Tuning a nanobody against a streptococcal DUF1828 protein

The target is a DUF1828 domain-containing protein from Streptococcus: MENKILYELPMFSALLSVSPEVEFKGRDVNITLRGYDDDDNFYIVILKFYGVFEFRKTYSHFANHGKAYDRVLEIINSDRLQQLKLNNRQLFNVLQNSSTPLRHFNLLLDSYDTYNIICSGFEVIDDGFG

The starting nanobody, numbered sequentially rather than by an antibody scheme: QVQLVESGGGLVQAGGSLRLSCAASGSISKILLMGWYRQAPGKQREVVATSYSGLPPQYADSVKGRFTISRDNDKNTVDLQMNNLKPEDTADYYCRARVIDDDDDSYDYWGQGTQVTVSS

This is the structural model for those sequences.
Amino acid sequence: MENKILYELPMFSALLSVSPEVEFKGRDVNITLRGYDDDDNFYIVILKFYGVFEFRKTYSHFANHGKAYDRVLEIINSDRLQQLKLNNRQLFNVLQNSSTPLRHFNLLLDSYDTYNIICSGFEVIDDGFG
Amino acid sequence: QVQLVESGGGLVQAGGSLRLSCAASGSISKILLMGWYRQAPGKQREVVATSYSGLPPQYADSVKGRFTISRDNDKNTVDLQMNNLKPEDTADYYCRARVIDDDDDSYDYWGQGTQVTVSS
């Protein structure tokens, strides 16, 4: 099943000026990225994830994900969402029938980490130039 | 190849309204982003409003509450409703689309622009 590209970073994650800043604000998580594109333009991006049930940071990635780098993907037919369903079917069905169903997002940063986030929503603040 | 054609620009008095429209045509697999940008004489191009498919729209602070971006993914169009226009909104307005091809590579396309002039 093909994953859905929701957002593409305007900078290269290999050219971040500082490590990604992850902030936990109650049930929400913000990831702030600061870095450059290959023309030396500087960008700041805030990725906002709302209603987080699970936040997973994996320090290494051994698979080549060619086209997945520097993008926020929504994982279609997520194995992790299926596991959550099997663990508590009634709660899962209530959430998925609500106005804010659980979704699985993936962020793969070159030279840094992979993030997998189970949450209600995703939003971005950037300058609109990529 | 993708072509973007803007329309709806013109001359309007301060306080007035205009609606810009942009239509994308050509070999379109998937449009990730459509947005409006503007450039006033002697200034750098700046973002006005952007719409990523499936995400809430973003607006420049100078236009929040006055401008509304709307997107039709079936027609590959993006509109910008501009209300309560001010002389400082005078600029060439450009449509941008970022397209993802069948190989998941991304490409940017820009329109030729449409002029908006707001008289005091």

All structures and binding effects here are computed, not measured.

The first step is D104S+D108P, in the binder's CDR3. D104 rests against the target's I5 and K67 and hydrogen bonds through its backbone to R71, while D108 has no lasting contact. Should this count as a predicted gain of binding? No, it is a large loss. The variant cannot be placed reliably on the target, so contacts offer no explanation, though proline may restrict the loop's shape. The starting design remains the baseline, the best so far.

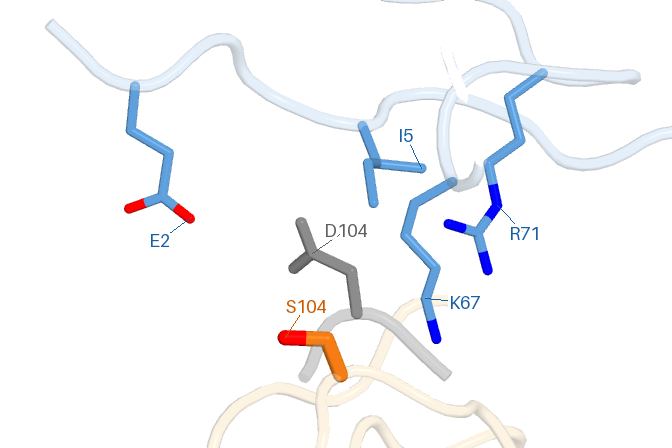
D104S laid onto the baseline's pose near target I5, K67 and R71, with the old side chain gray, the new one orange and target residues blue. In every panel, a dashed line is a polar contact in that particular model; a bond that most other predictions lack is treated as absent in the text.

Next, Q58K joins a different substitution at 104, D104G. Q58, in CDR2, lies against target V124 and I125 and hydrogen bonds to both the backbone and side chain of D126. What is the predicted binding outcome of Q58K+D104G? A reduction, so the baseline stays. The binder docks differently, with K58 meeting target N41 and Y43 and bonding to the backbone of F42. G104 keeps only the backbone bond to R71. Losing the D126 bonds may matter, but the two substitutions cannot be separated here.

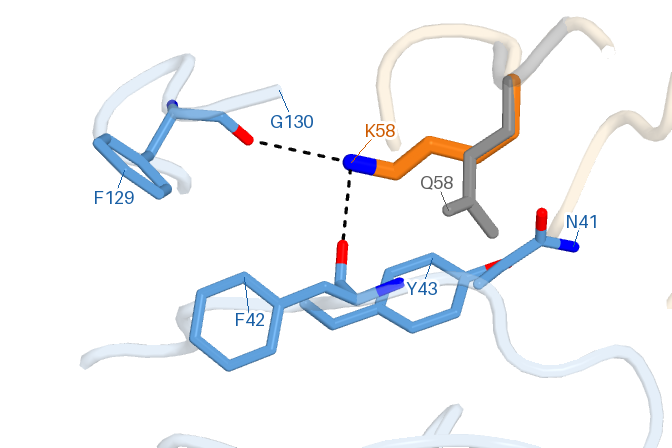
Q58K near target N41, F42 and Y43, with the old binder laid onto the new pose.

L32G+L55V trims two leucines. L32, in CDR1, sits against target I5 and L6, and L55, in CDR2, against F122. Is the modelled result a stronger binder, a weaker one or no change? A much weaker binder, which is dropped. G32 only grazes target E8, and V55 meets Y7 and V124. The binder slides, making some new contacts but losing Q58's bond to the target's D126 backbone and R98's salt bridge to E8. The leucines probably supply hydrophobic bulk that holds it in register.

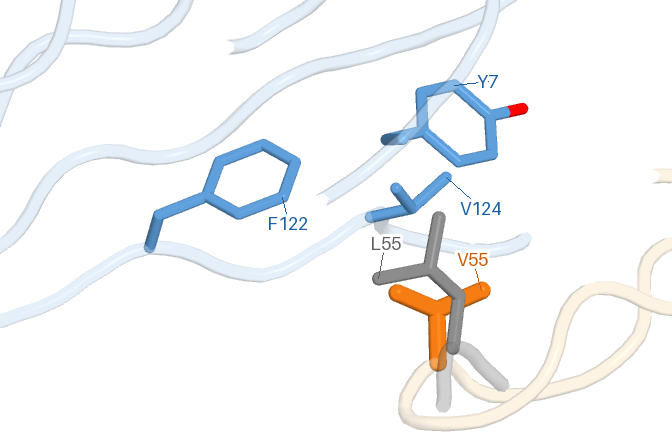
L55V near target Y7, F122 and V124, with the old binder laid onto the new pose.

In CDR2, Y52 leans on target Y7, and in CDR3, S106 hydrogen bonds to target E8. With Y52Q+S106R, would the binder be expected to hold on more firmly? No, far less firmly, and the baseline stands. No dependable binding arrangement emerges. Arginine might seem a good partner for E8, but it is much larger than serine and the target's K67 and R71 are nearby. Removing the aromatic ring could equally be responsible.

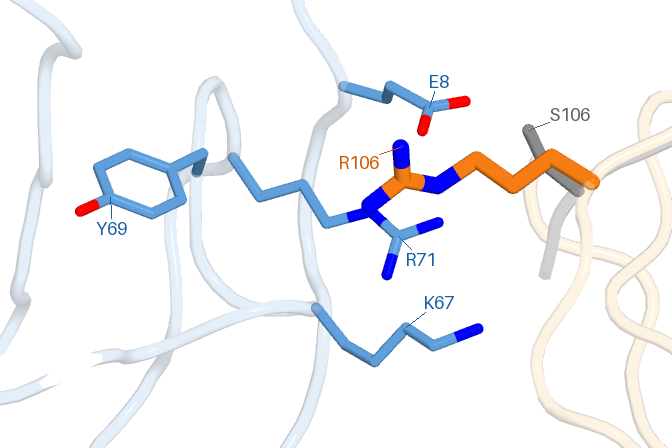
S106R laid onto the baseline's pose beside target E8, K67, Y69 and R71.

Y52P+S53G again replaces the ring beside target Y7, along with its CDR2 neighbor, which only brushes target L6. Is this a gain-of-binding variant in the prediction? No, it loses heavily and is set aside. Its position on the target is uncertain. Proline restricts the backbone and glycine loosens it, so the pair may reshape CDR2 as well as remove an aromatic contact.

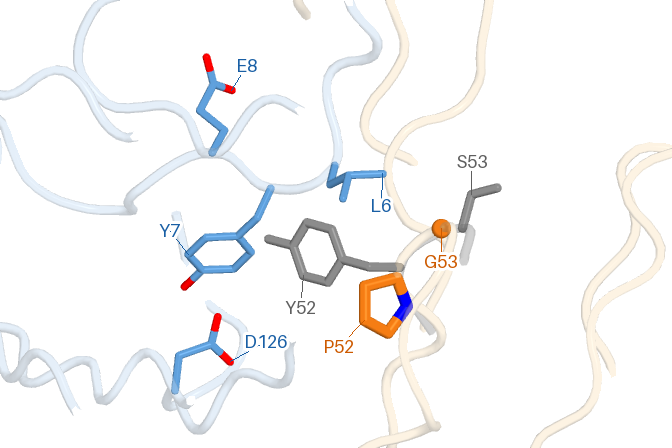
Y52P+S53G laid onto the baseline's pose near target L6, Y7, E8 and D126.

What is the computed outcome of L32P+S106D, which replaces the leucine on target I5 and L6 and the serine bonded to target E8? A large reduction, leaving the baseline unchanged. Again there is no trustworthy complex to inspect. Aspartate would put a negative charge beside E8, and proline could distort CDR1. Either might be enough.

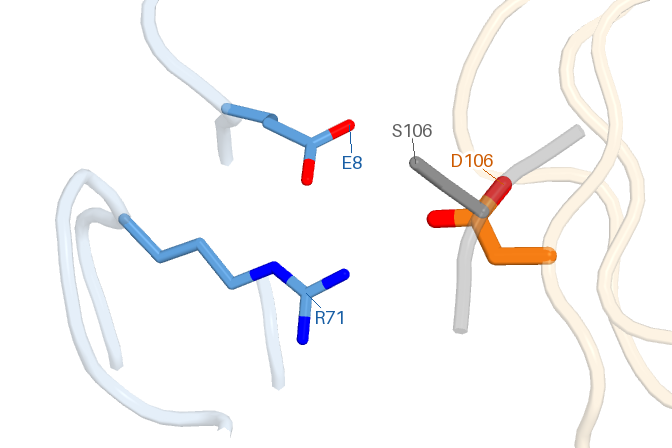
S106D laid onto the baseline's pose beside target E8 and R71.

K30Y+D104Q changes both CDR1 and CDR3. K30 makes only glancing contact with target K4 and I5, while D104 touches I5, K67 and R71. Does the prediction sort this as stronger, weaker or unchanged? Stronger, and it becomes the baseline. Y30 hydrogen bonds to the backbone of target I5, and Q104 keeps the K67 contact and the backbone bond to R71. The new bond may help, as may removing a positive charge near target K4, but neither substitution is tested alone.

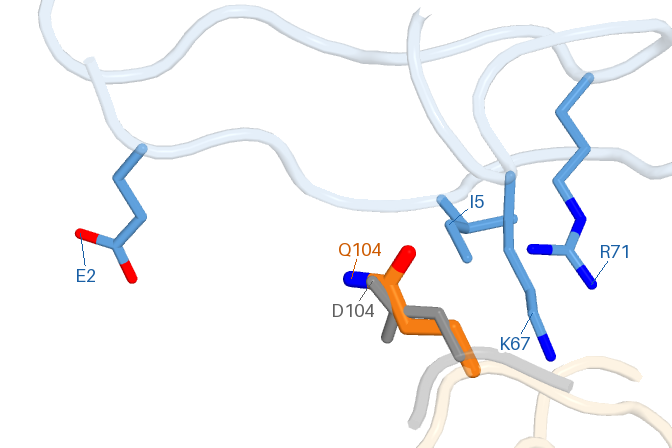
D104Q with target E2, I5, K67 and R71.

Q58K now comes by itself, replacing the glutamine that bonds to the backbone and side chain of target D126. Would the modelled grip be firmer? No, it is far looser, so Q58 stays. K58 bonds to the backbone of target I125 instead, and the binder's Y37 and R96 lose their hold on target G128. Opposite charges alone do not make a good pair. Glutamine's amide can both donate and accept hydrogen bonds, whereas lysine only donates, which probably suits this site less well.

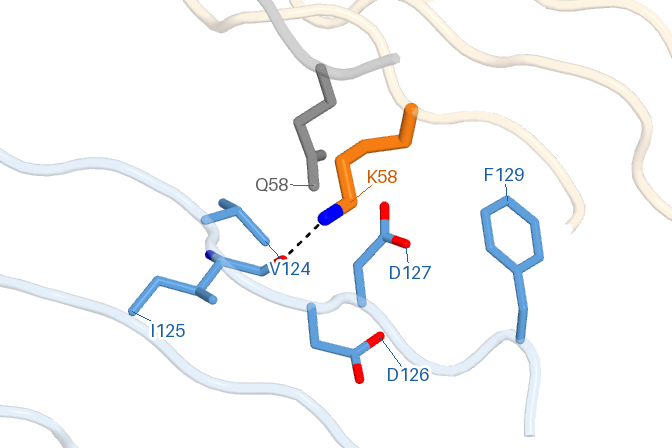
Q58K with target V124, I125, D126, D127 and F129.

In the current baseline, L32 still covers target I5 and L6, and Y52 touches Y7 and also bonds to D126. Should L32F+Y52L be considered a predicted gain? No, it is a large loss and is discarded. The variant finds no convincing placement. Both new residues are hydrophobic, which suggests that shape matters too: phenylalanine may crowd its site, or leucine may be a poor stand-in for a flat ring.

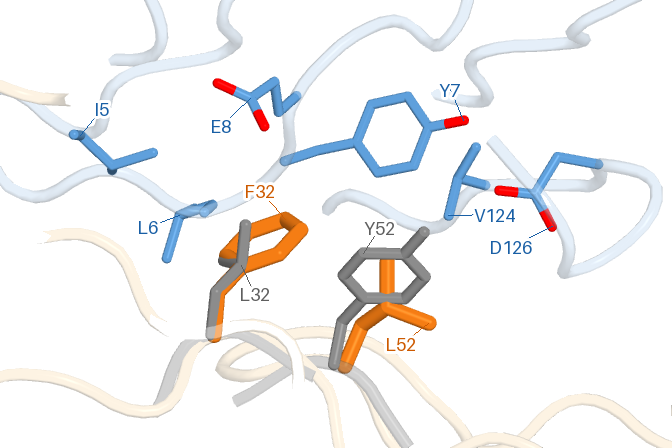
L32F+Y52L laid onto the baseline's pose near target I5, L6, Y7, E8 and D126.

What is the expected outcome of L32Y alone, putting tyrosine where leucine meets target I5 and L6? A large reduction, so L32 is kept. There is no reliable docking to examine, but this time a single substitution is responsible. Glycine, proline and phenylalanine here also appear only in much poorer variants, consistent with a site that fits leucine's size and branched shape closely.

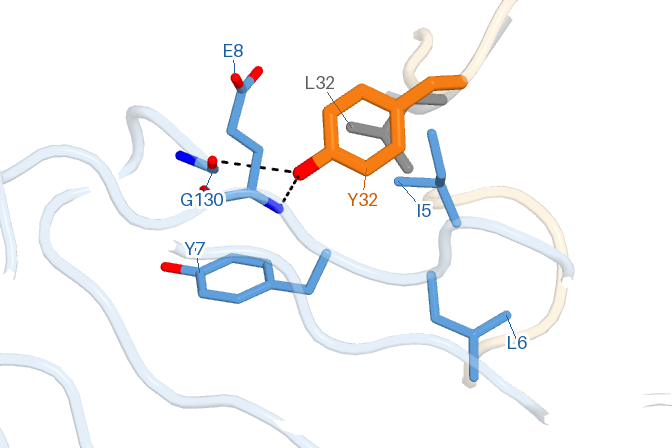
L32Y with target I5, L6, Y7, E8 and G130.

G54D+D105E comes next. G54, in CDR2, hardly reaches target R103, and D105, in CDR3, forms a salt bridge with target K67. Is the predicted binder stronger, weaker or no different? Stronger, and both substitutions join the baseline. D54 makes a salt bridge with target K4, while E105 keeps the bridge to K67 and also lies against that residue. Each acid suits its positively charged neighbor, though how they share the credit is unknown.

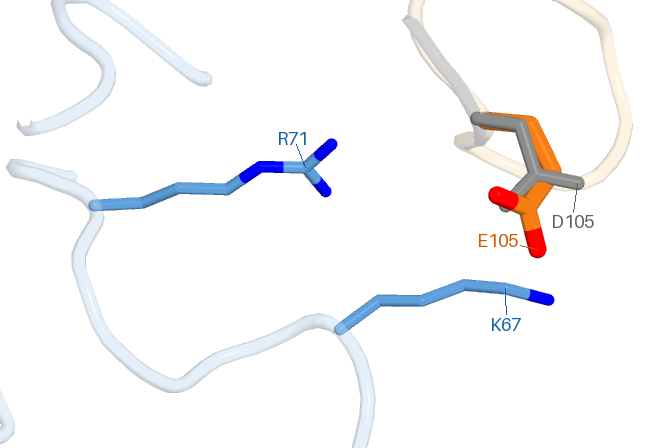
D105E with target K67 and R71.

L55 now touches target L6 as well as F122, and the binder's D103, in CDR3, just skims target K67. With L55I+D103T, would the computed hold be firmer? No, less firm, and the baseline is retained. I55 keeps F122 but trades L6 for V124, and T103 remains marginal. The binder's Y37, Q58 and R98 lose contacts with target G128, V124 and G130, respectively. Isoleucine branches closer to the backbone, which may nudge CDR2, although threonine could contribute.

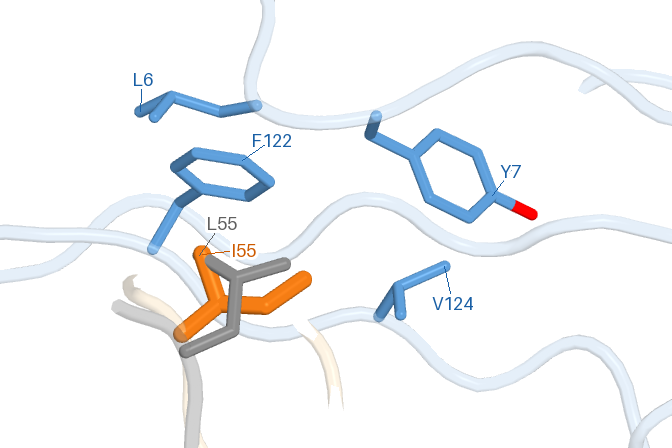
L55I with target L6, Y7, F122 and V124.

Y52W swaps the tyrosine resting on target Y7 for tryptophan. Is it predicted to gain binding? Yes, and it is carried forward. W52 keeps Y7 and extends to target E8, while the binder's S53 settles against target L6 and bonds to its backbone. This apparently outweighs the binder's Y37 losing some contact with target G128, and its D54 approaching the like-charged target E74. A broader ring probably covers this strand better, which fits the poor showing of the paired variants with glutamine, proline or leucine here.

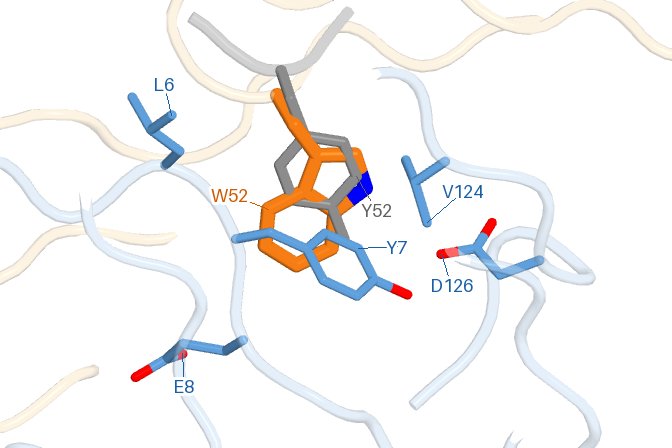
Y52W with target L6, Y7, E8, V124 and D126.

The binder's D54 now forms a salt bridge with target R103 while sitting near E74, and L55 touches target F122. What is the modelled outcome of D54A+L55W? A large reduction, so neither is kept. A54 meets target L6 and F122, and W55 spreads across Y7, F122, E123 and V124. However, the salt bridge is gone, the binder's S53 leaves target L6, and its Y30 no longer lies against I5. The bulky ring may gain surface at the cost of the surrounding fit, or the missing charge may be to blame.

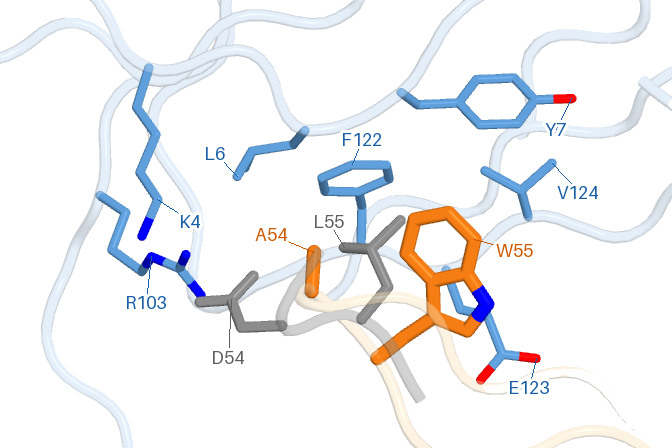
D54A+L55W with target K4, L6, Y7, R103, F122, E123 and V124.

D103V replaces the CDR3 aspartate that scarcely meets target K67. Does the prediction call it stronger, weaker or unchanged? Essentially unchanged, and the baseline keeps D103. V103 is just as distant, so this side chain probably contributes little. That hints, without proving it, that L55I caused the earlier decline with D103T.

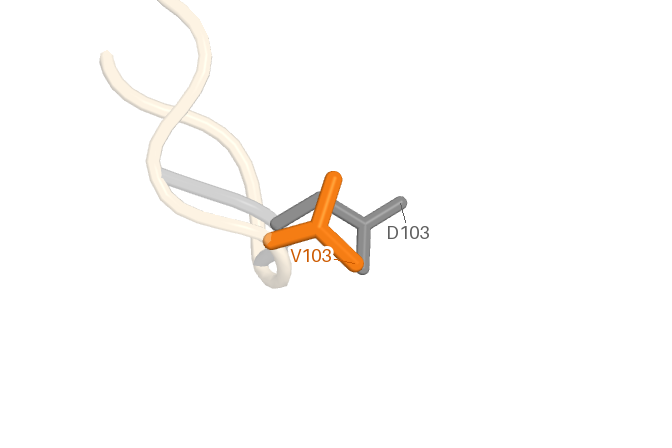
D103V, with no target residue close enough to be drawn.

The best design overall carries K30Y+Y52W+G54D+D104Q+D105E. It is predicted to bind far better than the start, with a confidently modelled interface: QVQLVESGGGLVQAGGSLRLSCAASGSISYILLMGWYRQAPGKQREVVATSWSDLPPQYADSVKGRFTISRDNDKNTVDLQMNNLKPEDTADYYCRARVIDDDQESYDYWGQGTQVTVSS

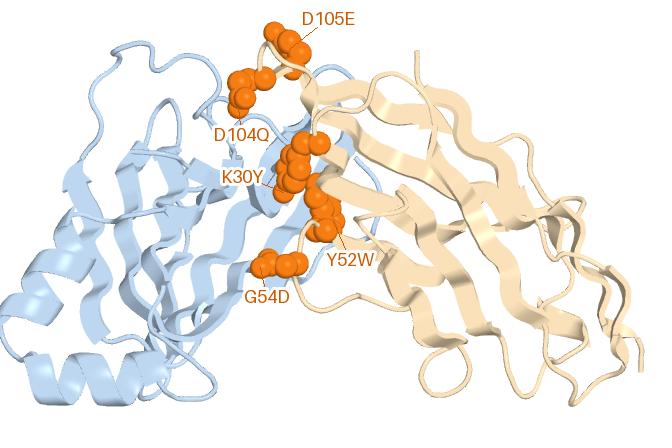
The final complex, with the target pale blue, the binder pale orange and side chains that differ from the start as orange spheres.

The predictions favor a binder that fits closely along the target's strand from K4 to E8. That means leucine at 32 against I5 and L6, and a broad aromatic at 52 over Y7, with tryptophan outdoing tyrosine. Y30 and S53 bond to the strand's backbone, while R98 and the small, polar S106 engage target E8.

Along the target's final residues, they favor leucine at 55 against F122 and glutamine at 58 for D126. The binder's Y37, R96 and R98, never varied, hold the backbone at target G128 and G130. Acids at 54 and 105 complement the target's R103 and K67, and glutamine at 104 fits beside K67, though these and Y30 were only introduced in pairs. Binder position 103 tolerates valine.

The clearest things to avoid are tyrosine at 32 and lysine at 58. Paired substitutions also argue, less directly, against other replacements for either leucine, a nonaromatic residue at 52, a charge at 106 and prolines at 32, 52 or 108.